Nanobody mutations against uroporphyrin-III C-methyltransferase

The target is a bacterial uroporphyrin-III C-methyltransferase.

Target sequence: MSKKISERVKLKRAYETPVTDDGIRVLVDRLWPRGVKKTEAAIDHWMKELAPSTELRKWFGHDPARWDEFRKRYAAEIHENRDELDRLRGLIADGTVTLVYSAHDETHNDAVVLREILLSDLPPN

Starting nanobody, numbered sequentially along its chain: QLQLVESGGGLVQAGGSMRLSCAASRNVEFLVTGWHRQAPGKQRELVAQILYDIPDYADSVKGRFTISRDNTKNTVYLQMNSLKVEDTAVYYCAALNPRTDEVYWGQGTQVTVSS

Backbone model:
């Protein structure tokens, strides 16, 4: 609770070993990660509705040239899912949350955008 | 190192309109950018902010104020319509880097709404 929100909202690939410091683990992929056993993933919430639409994900295709446009379109989709976004905000108010994602590119993926939106909810100090 | 310079403030009659500008020293498209205000004896409060072209507004200004950004000029605007005496404050431009928690503030511009 006393940590900065940027330290309380973490990103982690689904293929990394879960640890206690991850806090609440929220999967933000629309599809379950290949090769990850549900009994070992320690996923507390699977919030498929906050993942990019199938259409947007396919259009993006993990193409870095499309990253800036992807960020804009995905942000608009996230704001259309206010109930689920507010549920995630509630978890963050209670402690550390780790957004779990399967994408290989750790800098150009949907979880990065979602984290930026969550961090923007705080007033500047 | 980001510099923010506000302009456009001044005196306006209640019911009037005013537009504030905030010139940034570099592109701010992917920063949380916006406006805060501080009336005498009160705490600074968020007025409006924008990230990824999605605006967010304080309840007290919804429907009256509009935030926008021109990325070709690195400038954020606040259009203030239907101004009220309680809108009187120093208005500060702010930018937040959500990845680093770095916050940048302008020097502020006075807005005075007379009855």
């Amino acid at each position: 609770m006393s940590k900065k929100i940027s330290e309380r909202v973490k990103l982690k690939r689904a293929y990394e070993t879960p640890v206690t410091d991850d806090g609440i683990r929220v999967l933000v992929d629309r599809l379950w990660p290949r090769g990850v056993k549900k009994t070992e993933a320690a996923i507390d919430h699977w919030m498929k509705e906050l993942a990019p639409s199938t259409e947007l994900r396919k259009w993006f295709g993990h193409d870095p040239a499309r990253w800036d446009e992807f960020r804009k379109r995905y942000a608009a989709e996230i704001h259309e899912n206010r109930d689920e976004l507010d549920r995630l905000r509630g978890l963050i108010a209670d402690g550390t949350v780790t957004l779990v994602y399967s994408a290989h590119d750790e800098t150009h993926n949907d979880a990065v955008v979602l984290r930026e939106i969550l961090l923007s909810d705080l007033p500047p100090n | 190192q980001l510099q923010l310079v506000e302009s456009g403030g001044g005196l306006v009659q209640a019911g009037g309109s005013m537009r504030l500008s905030c010139a940034a020293s570099r592109n701010v498209e992917f920063l949380v950018t916006g406006w805060h205000r501080q009336a005498p004896g009160k705490q600074r409060e968020l007025v409006a902010q924008i990230l990824y072209d999605i605006p967010d507004y304080a309840d007290s200004v919804k429907g009256r104020f509009t935030i926008s950004r021109d990325n070709t000029k690195n400038t954020v605007y606040l259009q203030m319509n239907s101004l009220k005496v309680e809108d009187t404050a120093v208005y500060y431009c702010a930018a937040l880097n959500p990845r680093t928690d770095e916050v940048y503030w302008g020097q502020g511009t006075q807005v005075t709404v007379s009855s």

All structures and binding effects here are a model's presumably reasonable guesses, not measurements.

What does Asp53Trp in CDR2 do? Prediction: affinity decreases. Asp53 has no lasting target contact, and the model cannot place the mutant reliably, so contacts do not explain the loss.

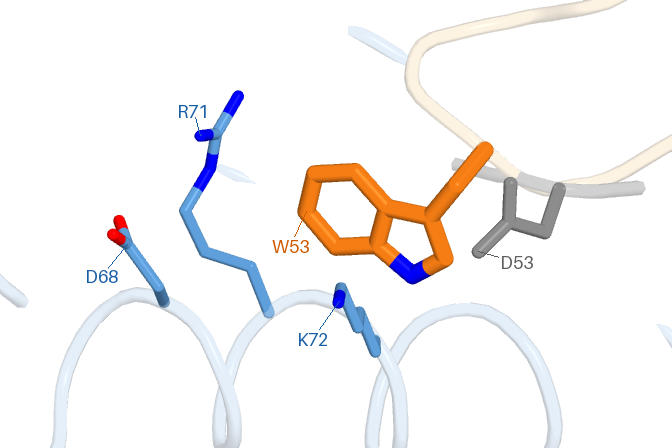
Asp53Trp, old side chain gray and new orange, with target Asp68, Arg71 and Lys72 in blue. Here and below, any dashes link polar atoms that lie close in one sampled model; the discussion ignores those that don't recur across predictions.

What about Val32Thr in CDR1? Prediction: it stabilizes the complex and becomes the baseline. Valine rests against target Ser120. Threonine, similar in size but carrying a hydroxyl, hydrogen-bonds to that residue's backbone and touches target Leu122. The nanobody shifts, and its framework His36 gains a hydrogen bond to the backbone of target Pro123.

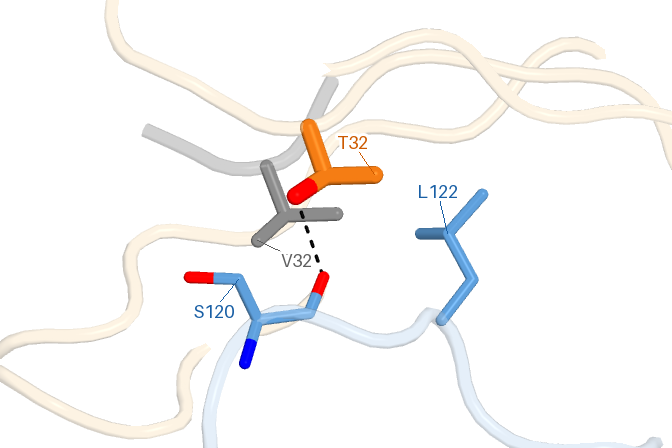
Val32Thr with target Ser120 and Leu122.

How do Phe30Glu, Ile54Gln and Ala94Tyr fare together? Prediction: binding is far less likely. Before mutation, Phe30 lies against target Asp68, Arg71 and Lys72, Ile54 against target His79, and Ala94 against target Leu122. The mutant's placement is uncertain, and no single mutation can be blamed.

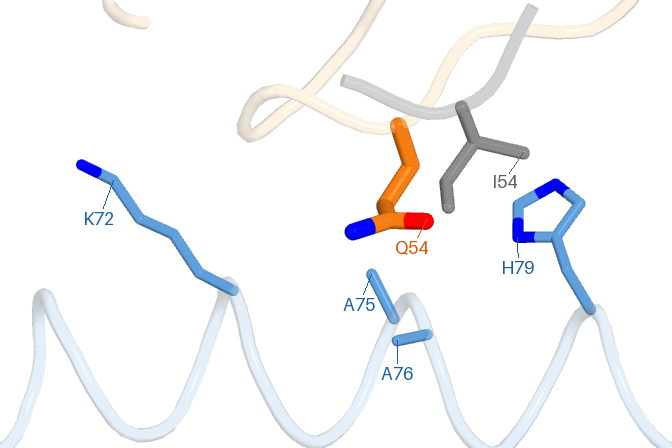
Ile54Gln with target Lys72, Ala75, Ala76 and His79.

What happens with Gln49Trp in CDR2? Prediction: it destabilizes the complex. Glutamine hydrogen-bonds to the target's Asp121 and Leu122 backbone, whereas tryptophan only grazes Ser120 and Asp121. The nanobody moves and its Thr32 loses its backbone bond, suggesting that the ring fits poorly.

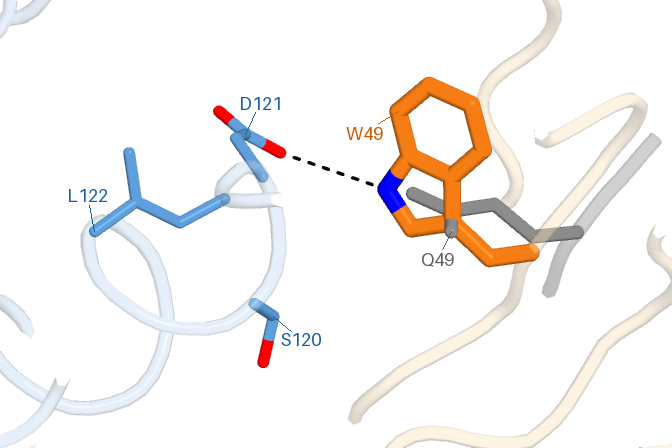
Gln49Trp with target Ser120, Asp121 and Leu122.

And Gln49Lys? Prediction: affinity falls. Lysine forms a salt bridge with target Asp121 and hydrogen-bonds to target Ser120, but gives up glutamine's hold on target Leu122. The new charge pair apparently does not cover the cost.

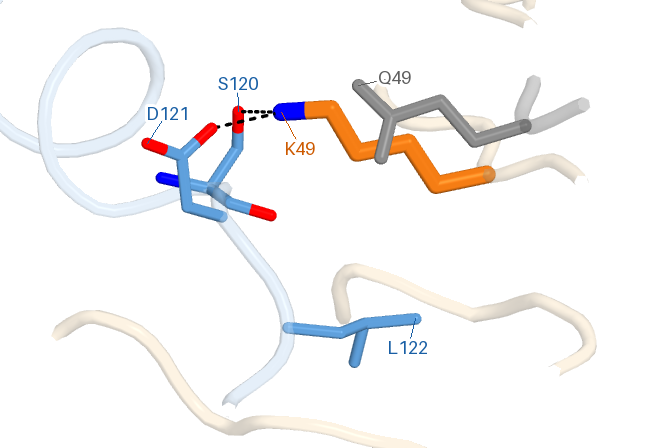
Gln49Lys with target Ser120, Asp121 and Leu122.

What does Leu51Tyr in CDR2 do? Prediction: affinity increases, and this mutant is the new baseline. Leucine hardly reaches target Ser120, while the larger tyrosine lies against both Ile117 and Ser120, probably covering that helix better. Nanobody Arg99 also gains a salt bridge to target Glu116, although nanobody Tyr52 loses its hydrogen bond there.

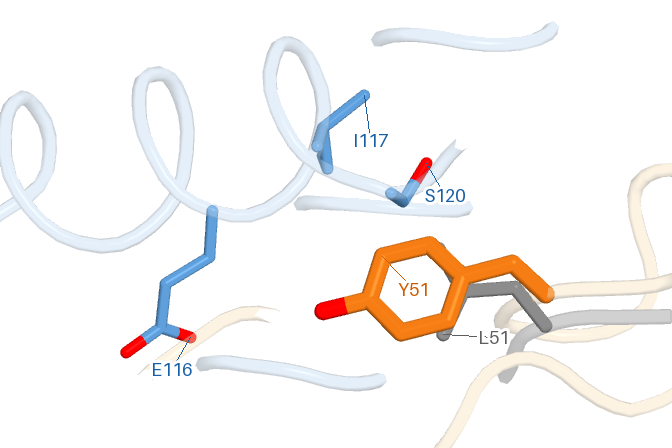
Leu51Tyr with target Glu116, Ile117 and Ser120.

How does Leu96Trp in CDR3 fare? Prediction: it strongly destabilizes the complex. Leucine sits against target Ser120, Asp121 and Leu122, and the mutant has no dependable bound arrangement. With the baseline's surrounding side chains, there may be too little room for the ring.

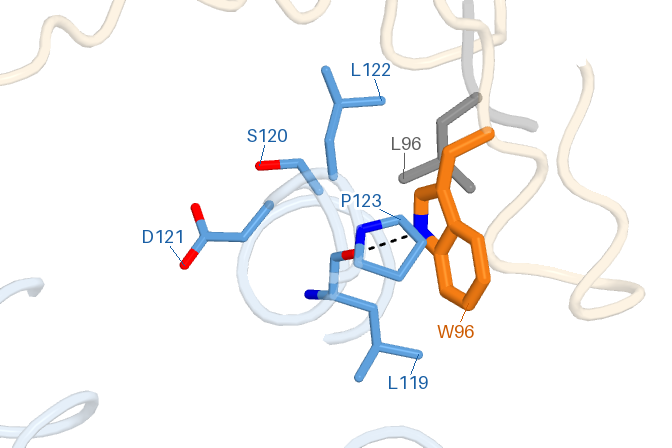
Leu96Trp with target residues Leu119 through Pro123.

What about Tyr51His? Prediction: binding is much less likely. Tyrosine covers target Ile117 and Ser120, but with histidine the model is unsure where the nanobody sits. A smaller, more polar ring may suit this partly hydrophobic patch poorly.

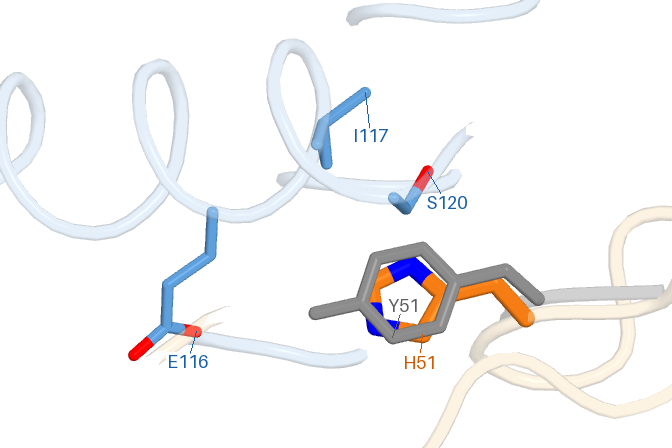
Tyr51His with target Glu116, Ile117 and Ser120.

What does Gln49Lys do with Tyr51 in place? Prediction: affinity drops sharply. Lysine again trades the backbone bond to target Leu122 for a salt bridge with target Asp121. Here it also approaches target Arg89, so repulsion between positive charges may add to the penalty.

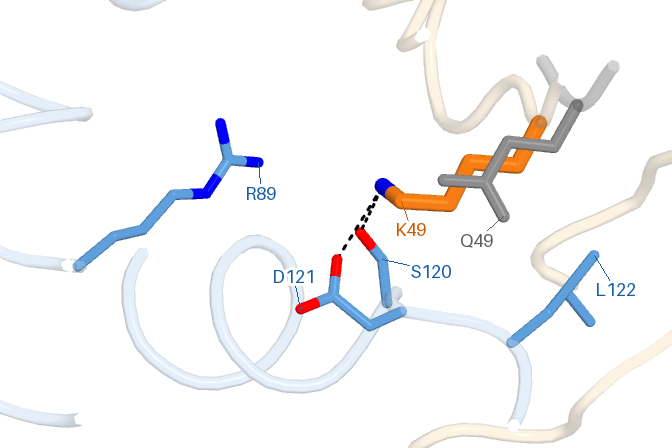
Gln49Lys with target Arg89, Ser120, Asp121 and Leu122.

What happens with Arg99Lys in CDR3? Prediction: the complex is less stable. Arginine leans on target Glu116 and forms a salt bridge with it, while lysine keeps no consistent contact. The charge is unchanged, so arginine's reach and broad, flat tip probably matter.

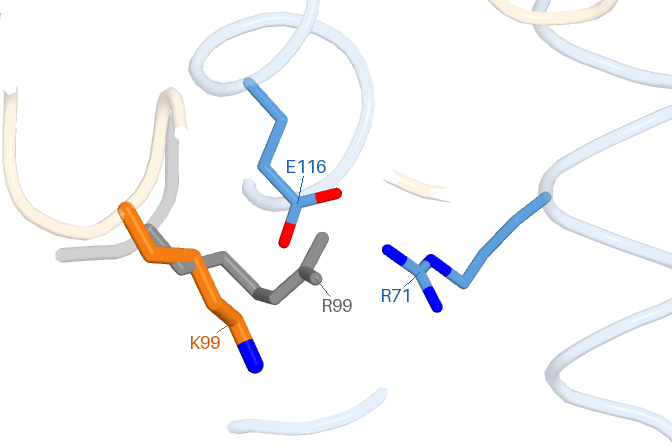
Arg99Lys with target Arg71 and Glu116.

How about Ile54Thr, Pro55Trp and Val103Ala? Prediction: together they greatly destabilize the complex. Ile54 touches target His79, Val103 touches target Pro123, and Pro55 has no regular partner. Shrinking two hydrophobic contacts or replacing a rigid proline could each hurt, but the mutant's structure is too uncertain to tell.

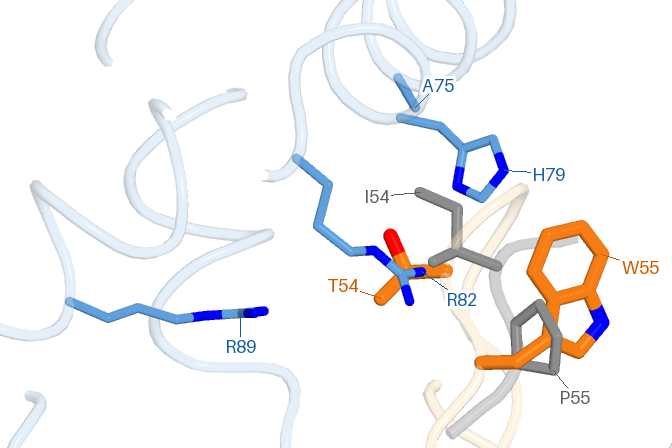
Ile54Thr and Pro55Trp overlaid on the baseline pose, with target Ala75, His79, Arg82 and Arg89.

What do Leu31Ser, Gln49Lys and Tyr51Leu do together? Prediction: affinity decreases greatly. Nanobody position 31 makes no sustained contact either way. Lys49 pairs with target Asp121 but loses the backbone bond to Leu122, and Leu51 only brushes target Ile117 and Ser120. Both changes echo the single-mutation comparisons, though their shares here are unknown.

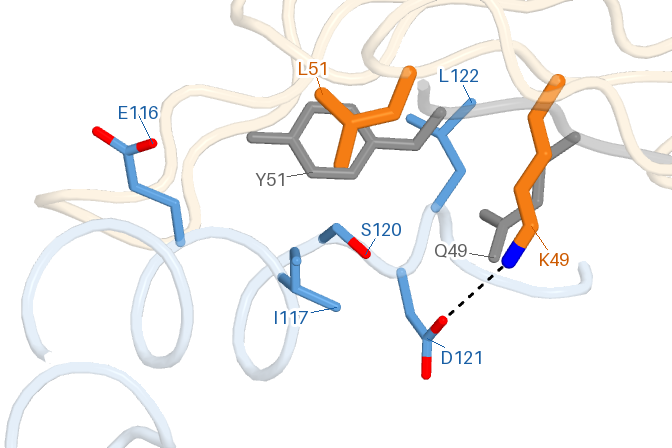
Gln49Lys and Tyr51Leu with target Ile117, Ser120, Asp121 and Leu122.

And Gln49Lys and Tyr51Leu with Arg99Ser? Prediction: this mutant is far less likely to bind. Leu51 keeps contact with target Ile117 and Ser120, but Lys49 sits near target Arg89 while pairing with Asp121. Short, neutral Ser99 cannot replace the salt bridge to target Glu116. Several costs may be adding up.

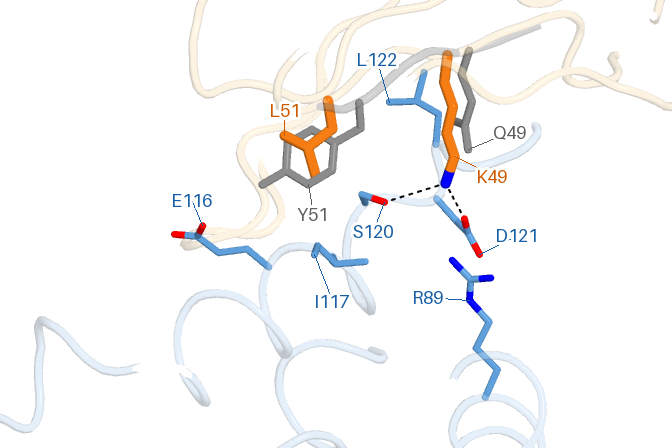
Gln49Lys and Tyr51Leu with target Arg89, Ile117, Ser120 and Asp121.

What does Ile54Asn in CDR2 do? Prediction: affinity falls steeply. Isoleucine rests on target His79, and the mutant cannot be positioned with confidence. Asparagine is polar and not much smaller, which suggests that this spot needs a hydrophobic surface.

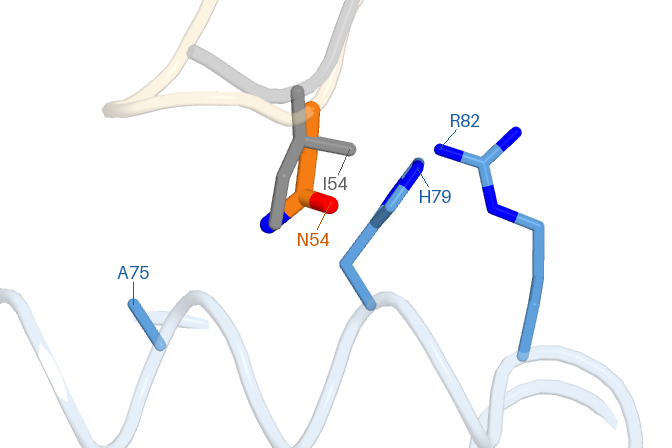
Ile54Asn overlaid on the baseline pose, with target Ala75, His79 and Arg82.

How do Glu29Ser, Tyr51His and Ala94Pro fare? Prediction: the complex is much less stable. The mutations remove the charge that pairs with target Lys72, alter the ring on target Ile117 and Ser120, and put proline where alanine meets target Leu122. No trustworthy arrangement emerges. Tyr51His is costly alone, so the other two remain hard to judge.

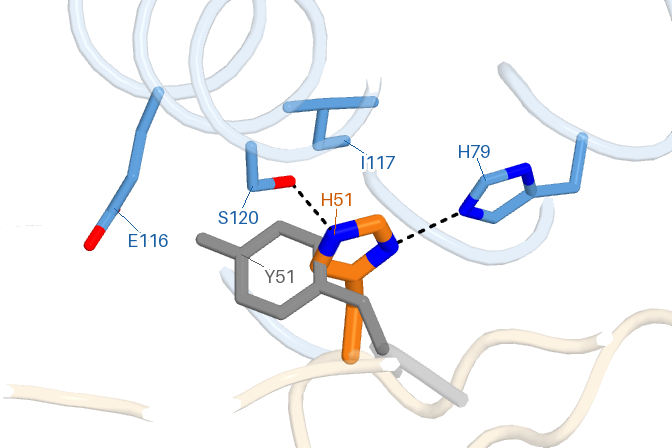
Tyr51His with target His79, Glu116, Ile117 and Ser120.

What about Leu96Ile? Prediction: binding is less likely. Of leucine's contacts with target Ser120, Asp121 and Leu122, isoleucine keeps only the last, perhaps because it branches closer to the backbone. Elsewhere, nanobody Glu29 loses its salt bridge to target Lys72, while nanobody Asp56 gains bridges to target Arg82 and Arg89.

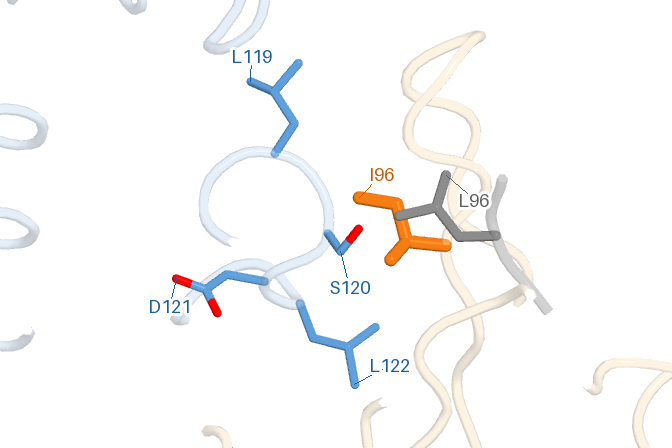
Leu96Ile with target residues Leu119 through Leu122.

What happens with Tyr51Leu, Tyr52Asn and Ala95Val? Prediction: they destabilize the complex severely. In the baseline, Tyr52 hydrogen-bonds to target Arg71 and lies across Lys72, Ala75 and Ile117, while nanobody Ala95 just skims target Leu122. Losing two neighboring aromatic rings is a plausible cause, but the mutant's contacts are unresolved.

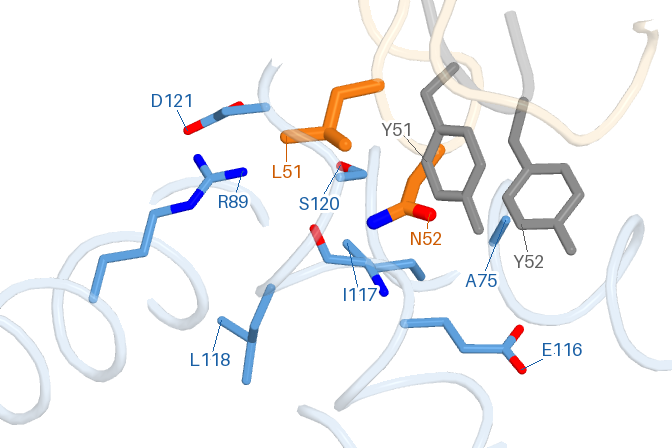
Tyr52Asn and Tyr51Leu overlaid on the baseline pose, with target Ala75, Glu116, Ile117 and Ser120.

What do Thr32Val, Thr33Met and Leu96Trp do together? Prediction: affinity increases, making this the baseline. Val32 gives up the backbone bond to target Ser120, and Met33 loses threonine's faint touch on target Leu122. Trp96 leaves target Asp121 but spans Ser120, Leu122, Pro123 and Pro124, and prolines make good partners for an aromatic face. Since Leu96Trp alone is predicted to be very damaging, one or both CDR1 mutations presumably help accommodate the ring.

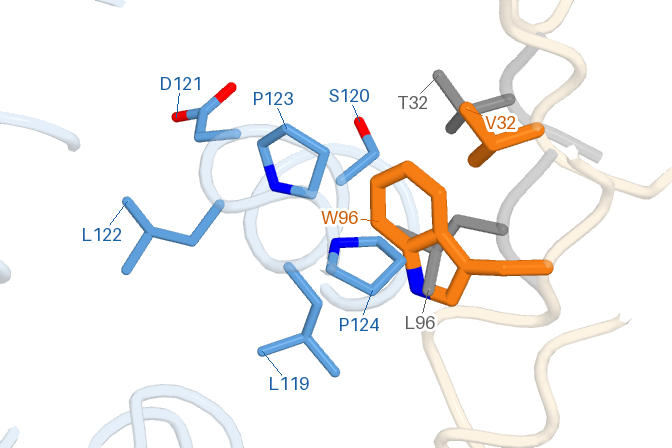
Leu96Trp and Thr32Val with target residues Leu119 through Pro124.

This mutant is the best overall and, by the model, far more likely to bind than the start. It carries Thr33Met, Leu51Tyr and Leu96Trp, with position 32 back to valine, and its interface is predicted with confidence.

Final nanobody: QLQLVESGGGLVQAGGSMRLSCAASRNVEFLVMGWHRQAPGKQRELVAQIYYDIPDYADSVKGRFTISRDNTKNTVYLQMNSLKVEDTAVYYCAAWNPRTDEVYWGQGTQVTVSS

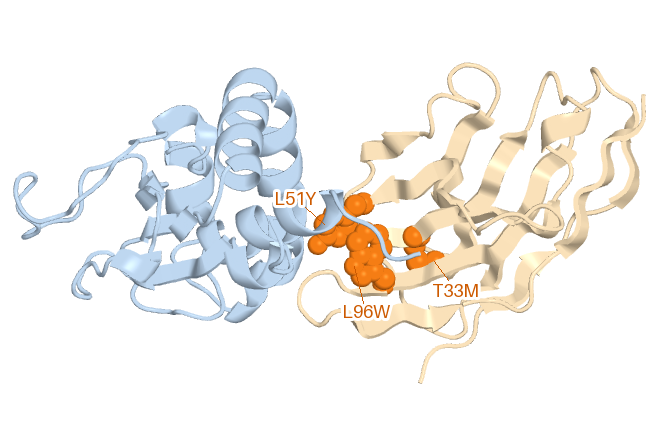
The final complex, target pale blue and nanobody pale orange, with side chains that differ from the start as orange spheres.

The predictions favor a binder that covers the target's helices with aromatic and hydrophobic side chains: Tyr51 on target Ile117 and Ser120, and Ile54 on target His79. The binder's Phe30 and Tyr52 lie around target Arg71, and its Glu29 pairs with target Lys72, although these three are only mutated in combinations. Along the target's terminal loop, the model prefers tryptophan at binder position 96 when Val32 and Met33 accompany it.

The favored polar contacts are specific: neutral glutamine at 49 for a hydrogen bond to the target backbone, and arginine at 99 for the salt bridge to target Glu116. The predictions argue against lysine or tryptophan at 49, histidine or leucine at 51, tryptophan at 53, polar residues at 54, lysine at 99, and either isoleucine or an unaccompanied tryptophan at 96.